The binder covered a mostly hydrophobic patch on a DUF3343 domain-containing protein from Eubacteriales, where a helix, an exposed strand edge and neighboring loops meet. It was a 116-residue nanobody, numbered here sequentially along its chain, as is the target. The structures and outcomes described are all model predictions, and none was measured in an experiment.

Target sequence: MEKFMFIAFRSREHTVKFFEEMRSRGIVGTVINTPREAEAGCGLSVRFSPRQKNAVLSILERHGFSSFIGVFEATATDGKRFVRPA

Starting nanobody: EVKLVESGGGLVQPGGSLRLSCAASGSLIQFRRMGWYRQTPGKQRDLVADISIAGNTNYGDSVKGRFTISRDNTKNTVYLQMNSLKPEDTAVYYCYGKTGGGQKYWGQGTQVTVSS

Computed backbone of the complex, before any changes:
Amino acid sequence: MEKFMFIAFRSREHTVKFFEEMRSRGIVGTVINTPREAEAGCGLSVRFSPRQKNAVLSILERHGFSSFIGVFEATATDGKRFVRPA
Amino acid sequence: EVKLVESGGGLVQPGGSLRLSCAASGSLIQFRRMGWYRQTPGKQRDLVADISIAGNTNYGDSVKGRFTISRDNTKNTVYLQMNSLKPEDTAVYYCYGKTGGGQKYWGQGTQVTVSS
């Protein structure tokens, strides 16, 4: 079983801005293509460890991102990937 | 289409408790802020409580210490635990949600009546 979290935006610009804000605060993340299972359209997301969820949400609380879609958890089991809001 | 659906309202005696729930259905879009307003006939809607996606809360002065708001981001659901209810709490309680873009959504409302 593999588990990660990601934060999705409709705007690629907002994804990059969010990633840079995470990096400025020492929060480790990776830019990925938004998983299709999130049904958030084509775009970019920032992947991060579930351990860092509260720190990521704190950035979102302090900074408005008009293209914000959601924060999700992805779980891979038996060759299938499941995505749910987190 | 995003819909907010309230439940948990009803009739209760003074001093009693109720728990309101509001679930967001539709797409996976999460609200930056969710909460509850209440309204009595002929008056404006007043903030009861709200809570951010990060868990930061605000309460109306008249409910502090008696009501507790919480949310479950995995279910896109907000809860209001109402304890020590008074007749003055009688109102229609409306769920609301505010998206990342600032758009507000309102539920249809649920009646809470506190009466002996």
């Amino acid at each position: 079983m593999e588990k990660f979290m990601f934060i999705a935006f409709r705007s690629r610009e907002h994804t990059v801005k969010f990633f840079e804000e995470m990096r400025s605060r020492g929060i480790v993340g990776t830019v990925i293509n938004t998983p299709r299972e999130a049904e958030a359209g084509c775009g970019l997301s920032v992947r991060f460890s579930p351990r860092q969820k509260n720190a990521v949400l704190s950035i979102l609380e302090r900074h408005g991102f008009s293209s914000f879609i959601g924060v999700f958890e992805a779980t891979a089991t038996d060759g299938k990937r499941f995505v749910r809001p987190a | 289409e995003v819909k907010l659906v309230e439940s948990g309202g009803g009739l209760v005696q003074p001093g009693g408790s109720l728990r309101l729930s509001c679930a967001a259905s539709g797409s996976l879009i999460q609200f930056r802020r969710m909460g509850w307003y209440r309204q009595t006939p002929g008056k404006q809607r007043d903030l009861v409580a709200d809570i951010s996606i990060a868990g930061n809360t605000n309460y109306g002065d008249s409910v502090k210490g008696r009501f507790t708001i919480s949310r479950d981001n995995t279910k896109n659901t907000v809860y209001l635990q109402m304890n020590s209810l008074k007749p003055e709490d009688t109102a229609v309680y409306y769920c609301y949600g505010k998206t990342g873009g600032g758009q507000k959504y309102w539920g249809q409302g649920t009646q809470v009546t506190v009466s002996s």

The nanobody's CDR1 lay along the target strand from I69 to F72, and its CDR2 faced the target helix carrying L57, L60 and E61. Each mutant was built on the baseline, the best design up to that point, and compared with it. All replacements were in the nanobody.

## Q30V

Q30 in CDR1 paired backbone to backbone with target I69, rested on G70 and hydrogen-bonded to the backbone of V71. Valine here was predicted to destabilize the complex, and the mutant was dropped. No reliable binding pose emerged. Valine has no polar side chain to offer the strand edge, which probably mattered.

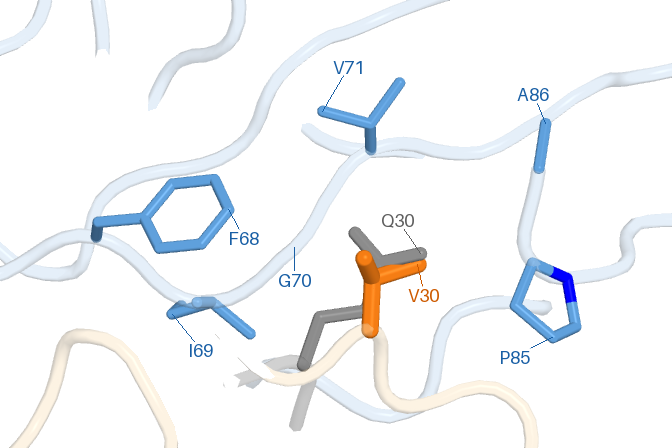
Q30V near target I69, G70 and V71, with the old side chain gray, the new one orange and target residues blue. The close-ups each come from a single predicted structure, whose polar contacts are dashed; a bond that most other predictions lack is treated as absent in the text.

## S52F+N56D

In CDR2, S52 hydrogen-bonded to target E61, while N56 only brushed it. Computed binding went down, so the starting design remained the baseline. The mutant could not be placed with confidence. Either replacement could have been responsible: phenylalanine removes a hydrogen-bond donor, and aspartate brings negative charge near the glutamate.

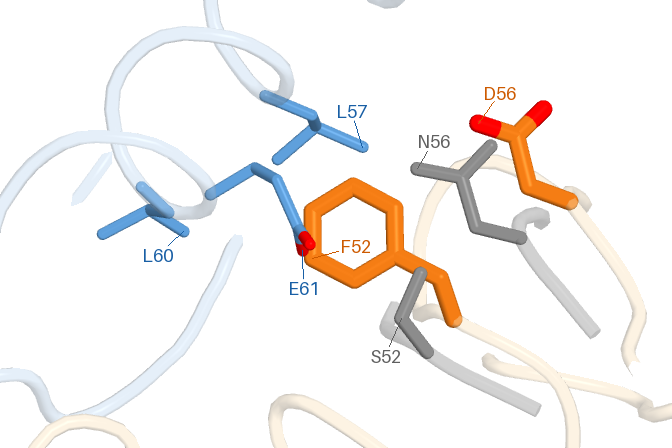
S52F+N56D beside target L57, L60 and E61.

## L28G+G101L

L28 in CDR1 packed against target A38, F72 and P85, and G101 in CDR3 grazed target F65 and S66. This mutant was expected to be a weaker binder and was set aside. Its pose was uncertain. Losing the leucine's hydrophobic contact is a plausible cause, though added bulk at 101 could also have contributed.

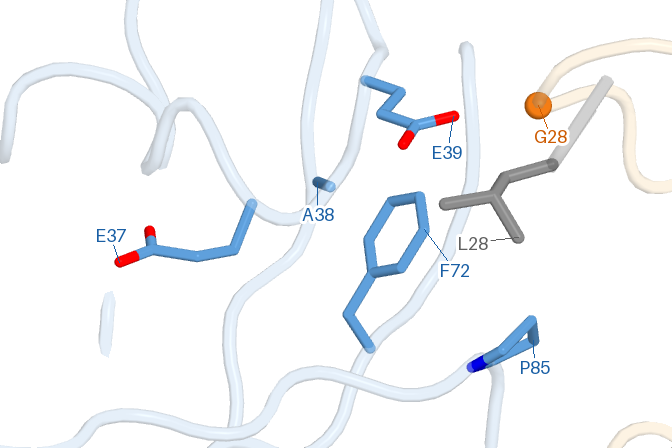
L28G near target A38, F72 and P85.

## I29L+G100A

Both original residues were marginal to the interface, with I29 in CDR1 skimming target I69 and G100 in CDR3 skimming target F65, S66 and F68. The pair was predicted to destabilize the complex and was not kept. There was no dependable pose, and such light contacts do not explain the loss.

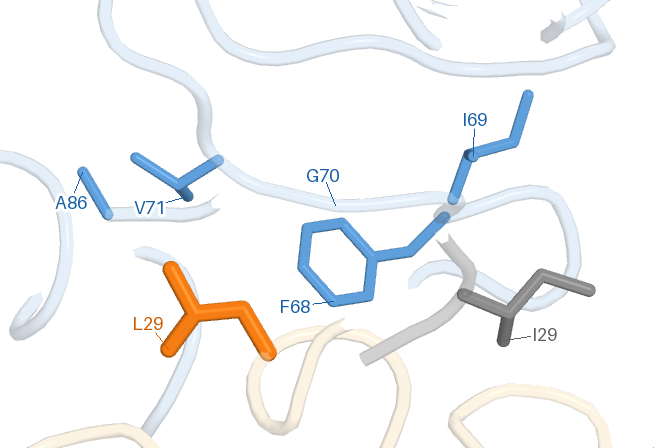
I29L near target I69, with the mutant laid onto the baseline's pose.

## R33S

R33 in CDR1 formed a salt bridge with target E61. With serine, computed binding stayed about level, and the baseline kept its arginine. S33 made no lasting contact, and I53 left target L57. However, A54 and N56 engaged target E61, and G101 formed a backbone hydrogen bond with target S66. These gains may have offset the missing salt bridge.

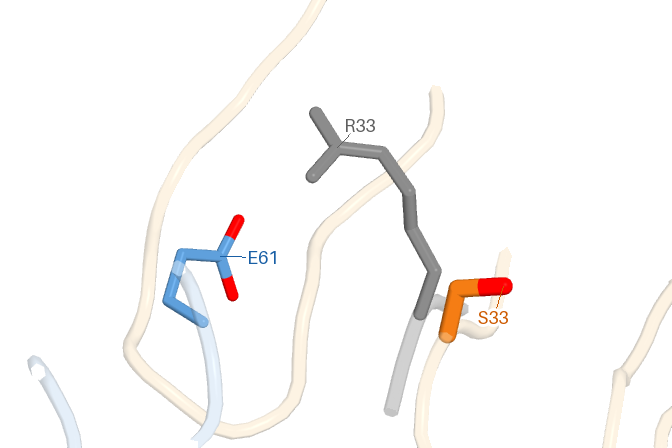
R33S beside target E61.

## L28I+G100P

L28 sat against target A38, F72 and P85, while G100 lightly touched the target loop around F65. Computed binding fell, and neither replacement was retained. No trustworthy pose was found. Isoleucine may have fitted differently from leucine, or proline may have forced CDR3 out of shape.

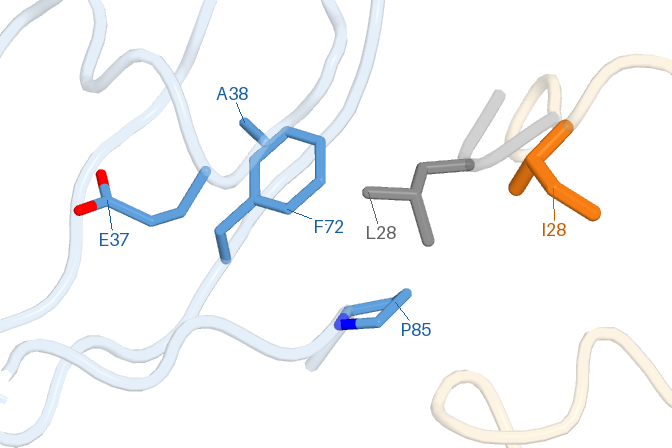
L28I near target A38, F72 and P85.

## I29W+R33K

This mutant altered I29, at the fringe of target I69, and R33, the salt-bridge partner of target E61. It was expected to bind more weakly and was discarded. Its position on the target was unresolved. Since serine had been tolerated at 33, the bulky tryptophan is the likelier cause, although it was never tested alone.

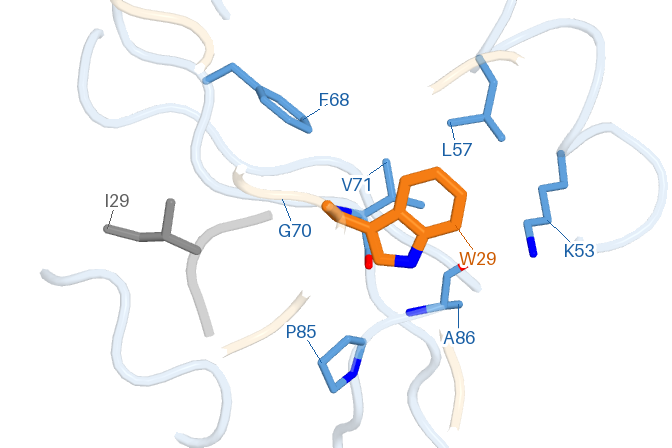
I29W near target F68, G70 and V71, with the mutant overlaid on the baseline's pose.

## I29V+T99Q

I29 had only a glancing contact with target I69, and T99 in CDR3 had no persistent contact. Together the replacements were predicted to stabilize the complex, and this mutant became the baseline. Neither new residue gained contacts itself. Elsewhere, R32 packed on target F68 and both A54 and N56 engaged target E61, while I53 lost target L60. The benefit may have come indirectly, through the way the loops settled.

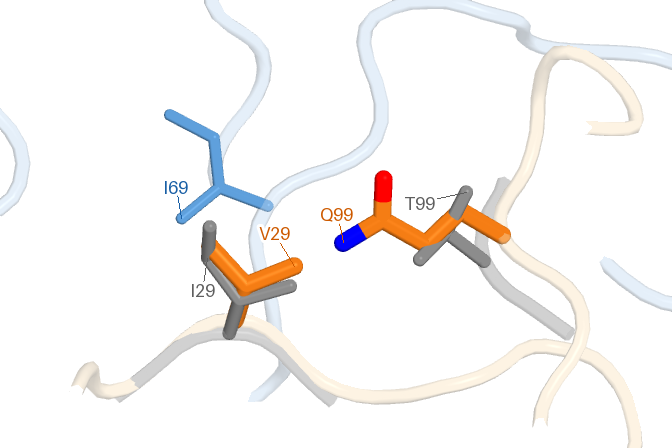
I29V+T99Q, shown with target I69.

## L28V

L28 had been resting on target A38, F72 and P85. Shortening it to valine raised computed binding, and V28 was carried forward. The valine packed on target E39 and A40 instead, while A54 lost its contact with target E61. As the only replacement, it earned the credit, perhaps because a compact hydrophobic side chain nestled more easily against this target loop.

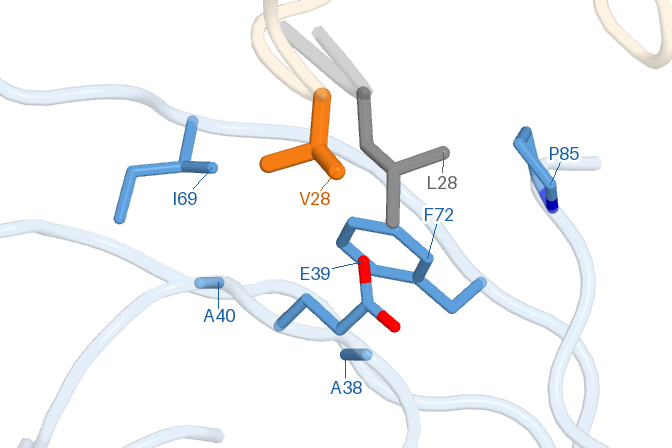
L28V among target A38, E39, A40, F72 and P85.

## V28I+R32Y

V28 lay against target E39 and A40. R32 in CDR1 packed on target L60 and F68 and hydrogen-bonded to the backbone of L60, H63 and G64. The mutant was expected to be a much weaker binder, leaving the baseline unchanged. I28 only grazed target A38, and Y32 packed on target L60 and G64, without the hydrogen bonds or the F68 contact. Either side chain may have been a poor fit.

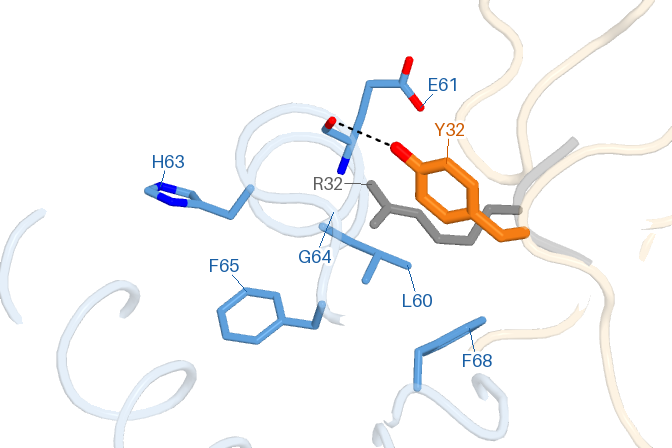
R32Y near target L60, H63, G64 and F68.

## R32I+G101D

R32 reached the target backbone at L60, H63 and G64 and leaned on L60 and F68, while G101 shared a backbone hydrogen bond with target S66. Computed binding went up, and both replacements entered the baseline. I32 kept only the F68 contact. D101 preserved the backbone bond and added packing on S66, and I53 regained target L57. The arginine's hydrogen bonds were apparently dispensable in this pairing, though the gain cannot be assigned to either replacement.

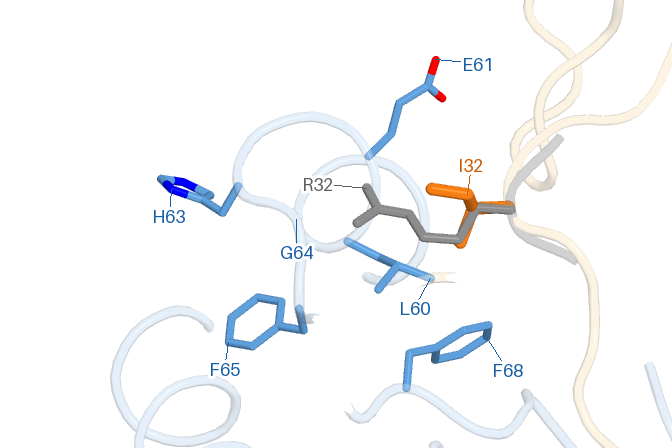
R32I near target L60, H63, G64 and F68.

## V29I+I32F

By this stage V29 packed on target I69, and I32 on target F68. Enlarging both was predicted to destabilize the complex severely, so the mutant was dropped. I29 made only faint contact with I69, and F32 shifted to target L60. Like tyrosine before it, phenylalanine lost F68, suggesting that an aromatic ring fitted poorly here, although each came with a second replacement.

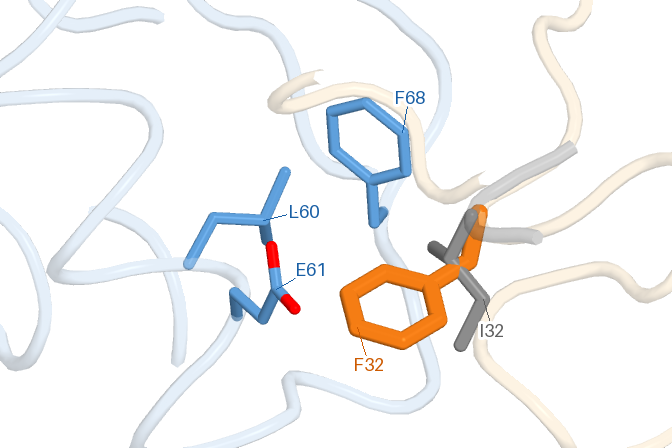
I32F beside target L60, E61 and F68.

## I32V+I53K

I32 touched target F68, and I53 in CDR2 packed on target L57 and F68. This mutant was expected to be a stronger binder and became the baseline. V32 held on to F68, and V28 picked up target A40 again. K53 kept the isoleucine's contacts, extended to target V71 and hydrogen-bonded to the backbone of A86. Lysine plausibly suited the site because its hydrocarbon stem can cover a hydrophobic surface while its amine reaches a polar partner, but the smaller valine may also have helped.

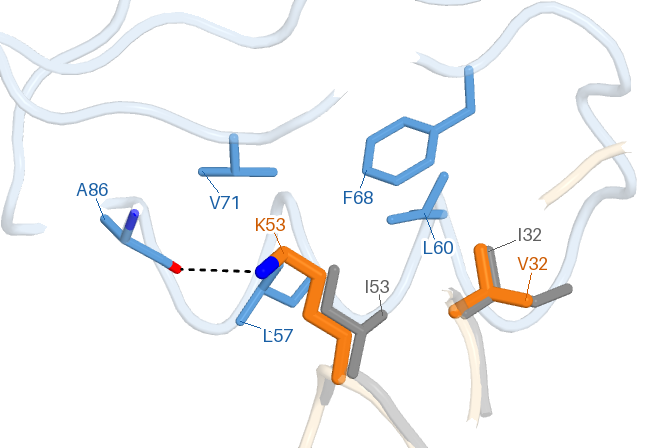
I32V+I53K with target L57, F68, V71 and A86.

## V28I+D101A

V28 now contacted target A40, I69 and F72, and D101 rested on target S66. Computed binding dropped sharply, and the baseline stood. I28 lost F72, while A101 touched target G64 as well as S66. Q30, V32 and Q99 gained contacts with target V71, L60 and the F68 backbone, respectively, so the contacts explain the drop poorly. Isoleucine at 28 had again appeared in a losing mutant, though never alone.

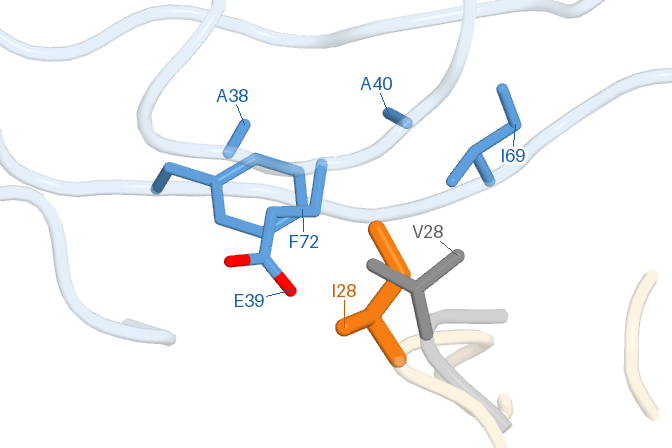
V28I near target A40, I69 and F72.

## G100D+D101Y

In CDR3, G100 grazed target F65 and S66, and D101 packed on S66. The pair was predicted to destabilize the complex greatly and was not adopted. D100 took over the S66 contact, while Y101 packed on target G64 and hydrogen-bonded to its backbone. In CDR1, Q30 gained target F68 and V71 and V32 gained L60, but V28 lost F72. Larger CDR3 side chains may have nudged the whole nanobody out of its favored position.

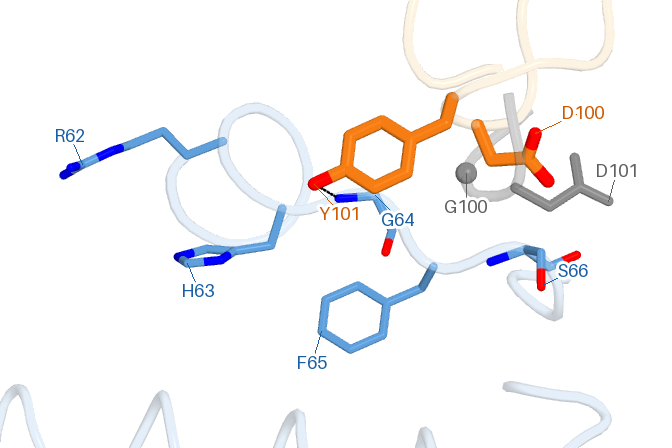
G100D+D101Y near target G64, F65 and S66, with the baseline laid onto the mutant's pose.

## Q30S+R33Y

Q30 still bound the target strand from I69 to V71, and R33 still paired with target E61. The mutant was expected to be a far weaker binder and was rejected. No credible pose remained. Serine is probably too short to stand in for glutamine, consistent with the earlier loss on valine, though tyrosine at 33 may have added a clash.

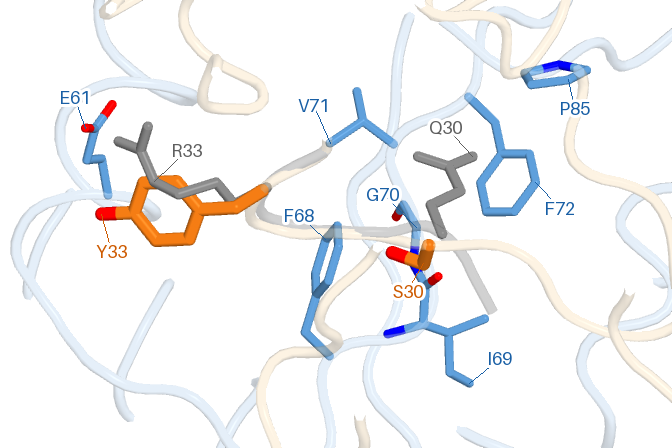
Q30S+R33Y near target E61, I69, G70 and V71, with the mutant superposed on the baseline's pose.

## What the target favored

The best design was the baseline established by I32V+I53K. It differed from the start by L28V+I29V+R32V+I53K+T99Q+G101D and was expected to be a much stronger binder, with a confidently modelled interface.

Final nanobody: EVKLVESGGGLVQPGGSLRLSCAASGSVVQFVRMGWYRQTPGKQRDLVADISKAGNTNYGDSVKGRFTISRDNTKNTVYLQMNSLKPEDTAVYYCYGKQGDGQKYWGQGTQVTVSS

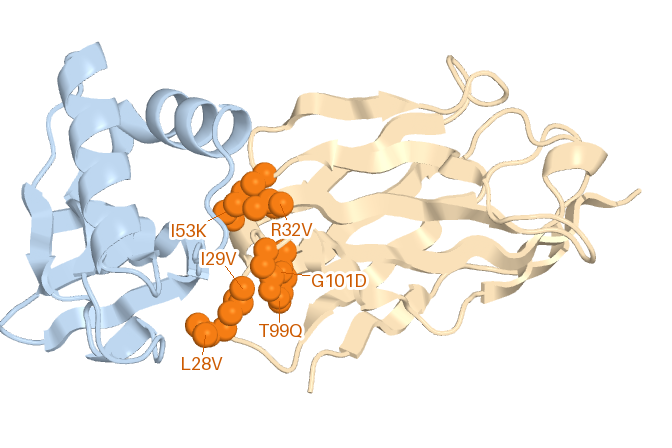
The final complex, with the target pale blue, the nanobody pale orange and side chains that differ from the start as orange spheres.

The predictions favored glutamine at nanobody position 30, bonded to the target's strand edge at I69 and V71. They favored compact hydrophobic side chains around it, with V28 against target A40, I69 and F72, V29 near target I69, and V32 on target F68. At 53, the preferred design used a long side chain with a polar tip to span target L57, F68 and V71 and reach A86. Target E61 was met by the hydrogen-bond donors S52 and N56 and by R33, whose salt bridge could be given up at little predicted cost. In CDR3, G100 and D101 suited the target loop at S66.

The clearest thing to avoid was replacing Q30. Glycine or isoleucine at 28, anything larger than valine at 29, aromatics at 32, phenylalanine at 52 with aspartate at 56, and any side chain at 100 were also disfavored, though that evidence came from paired replacements.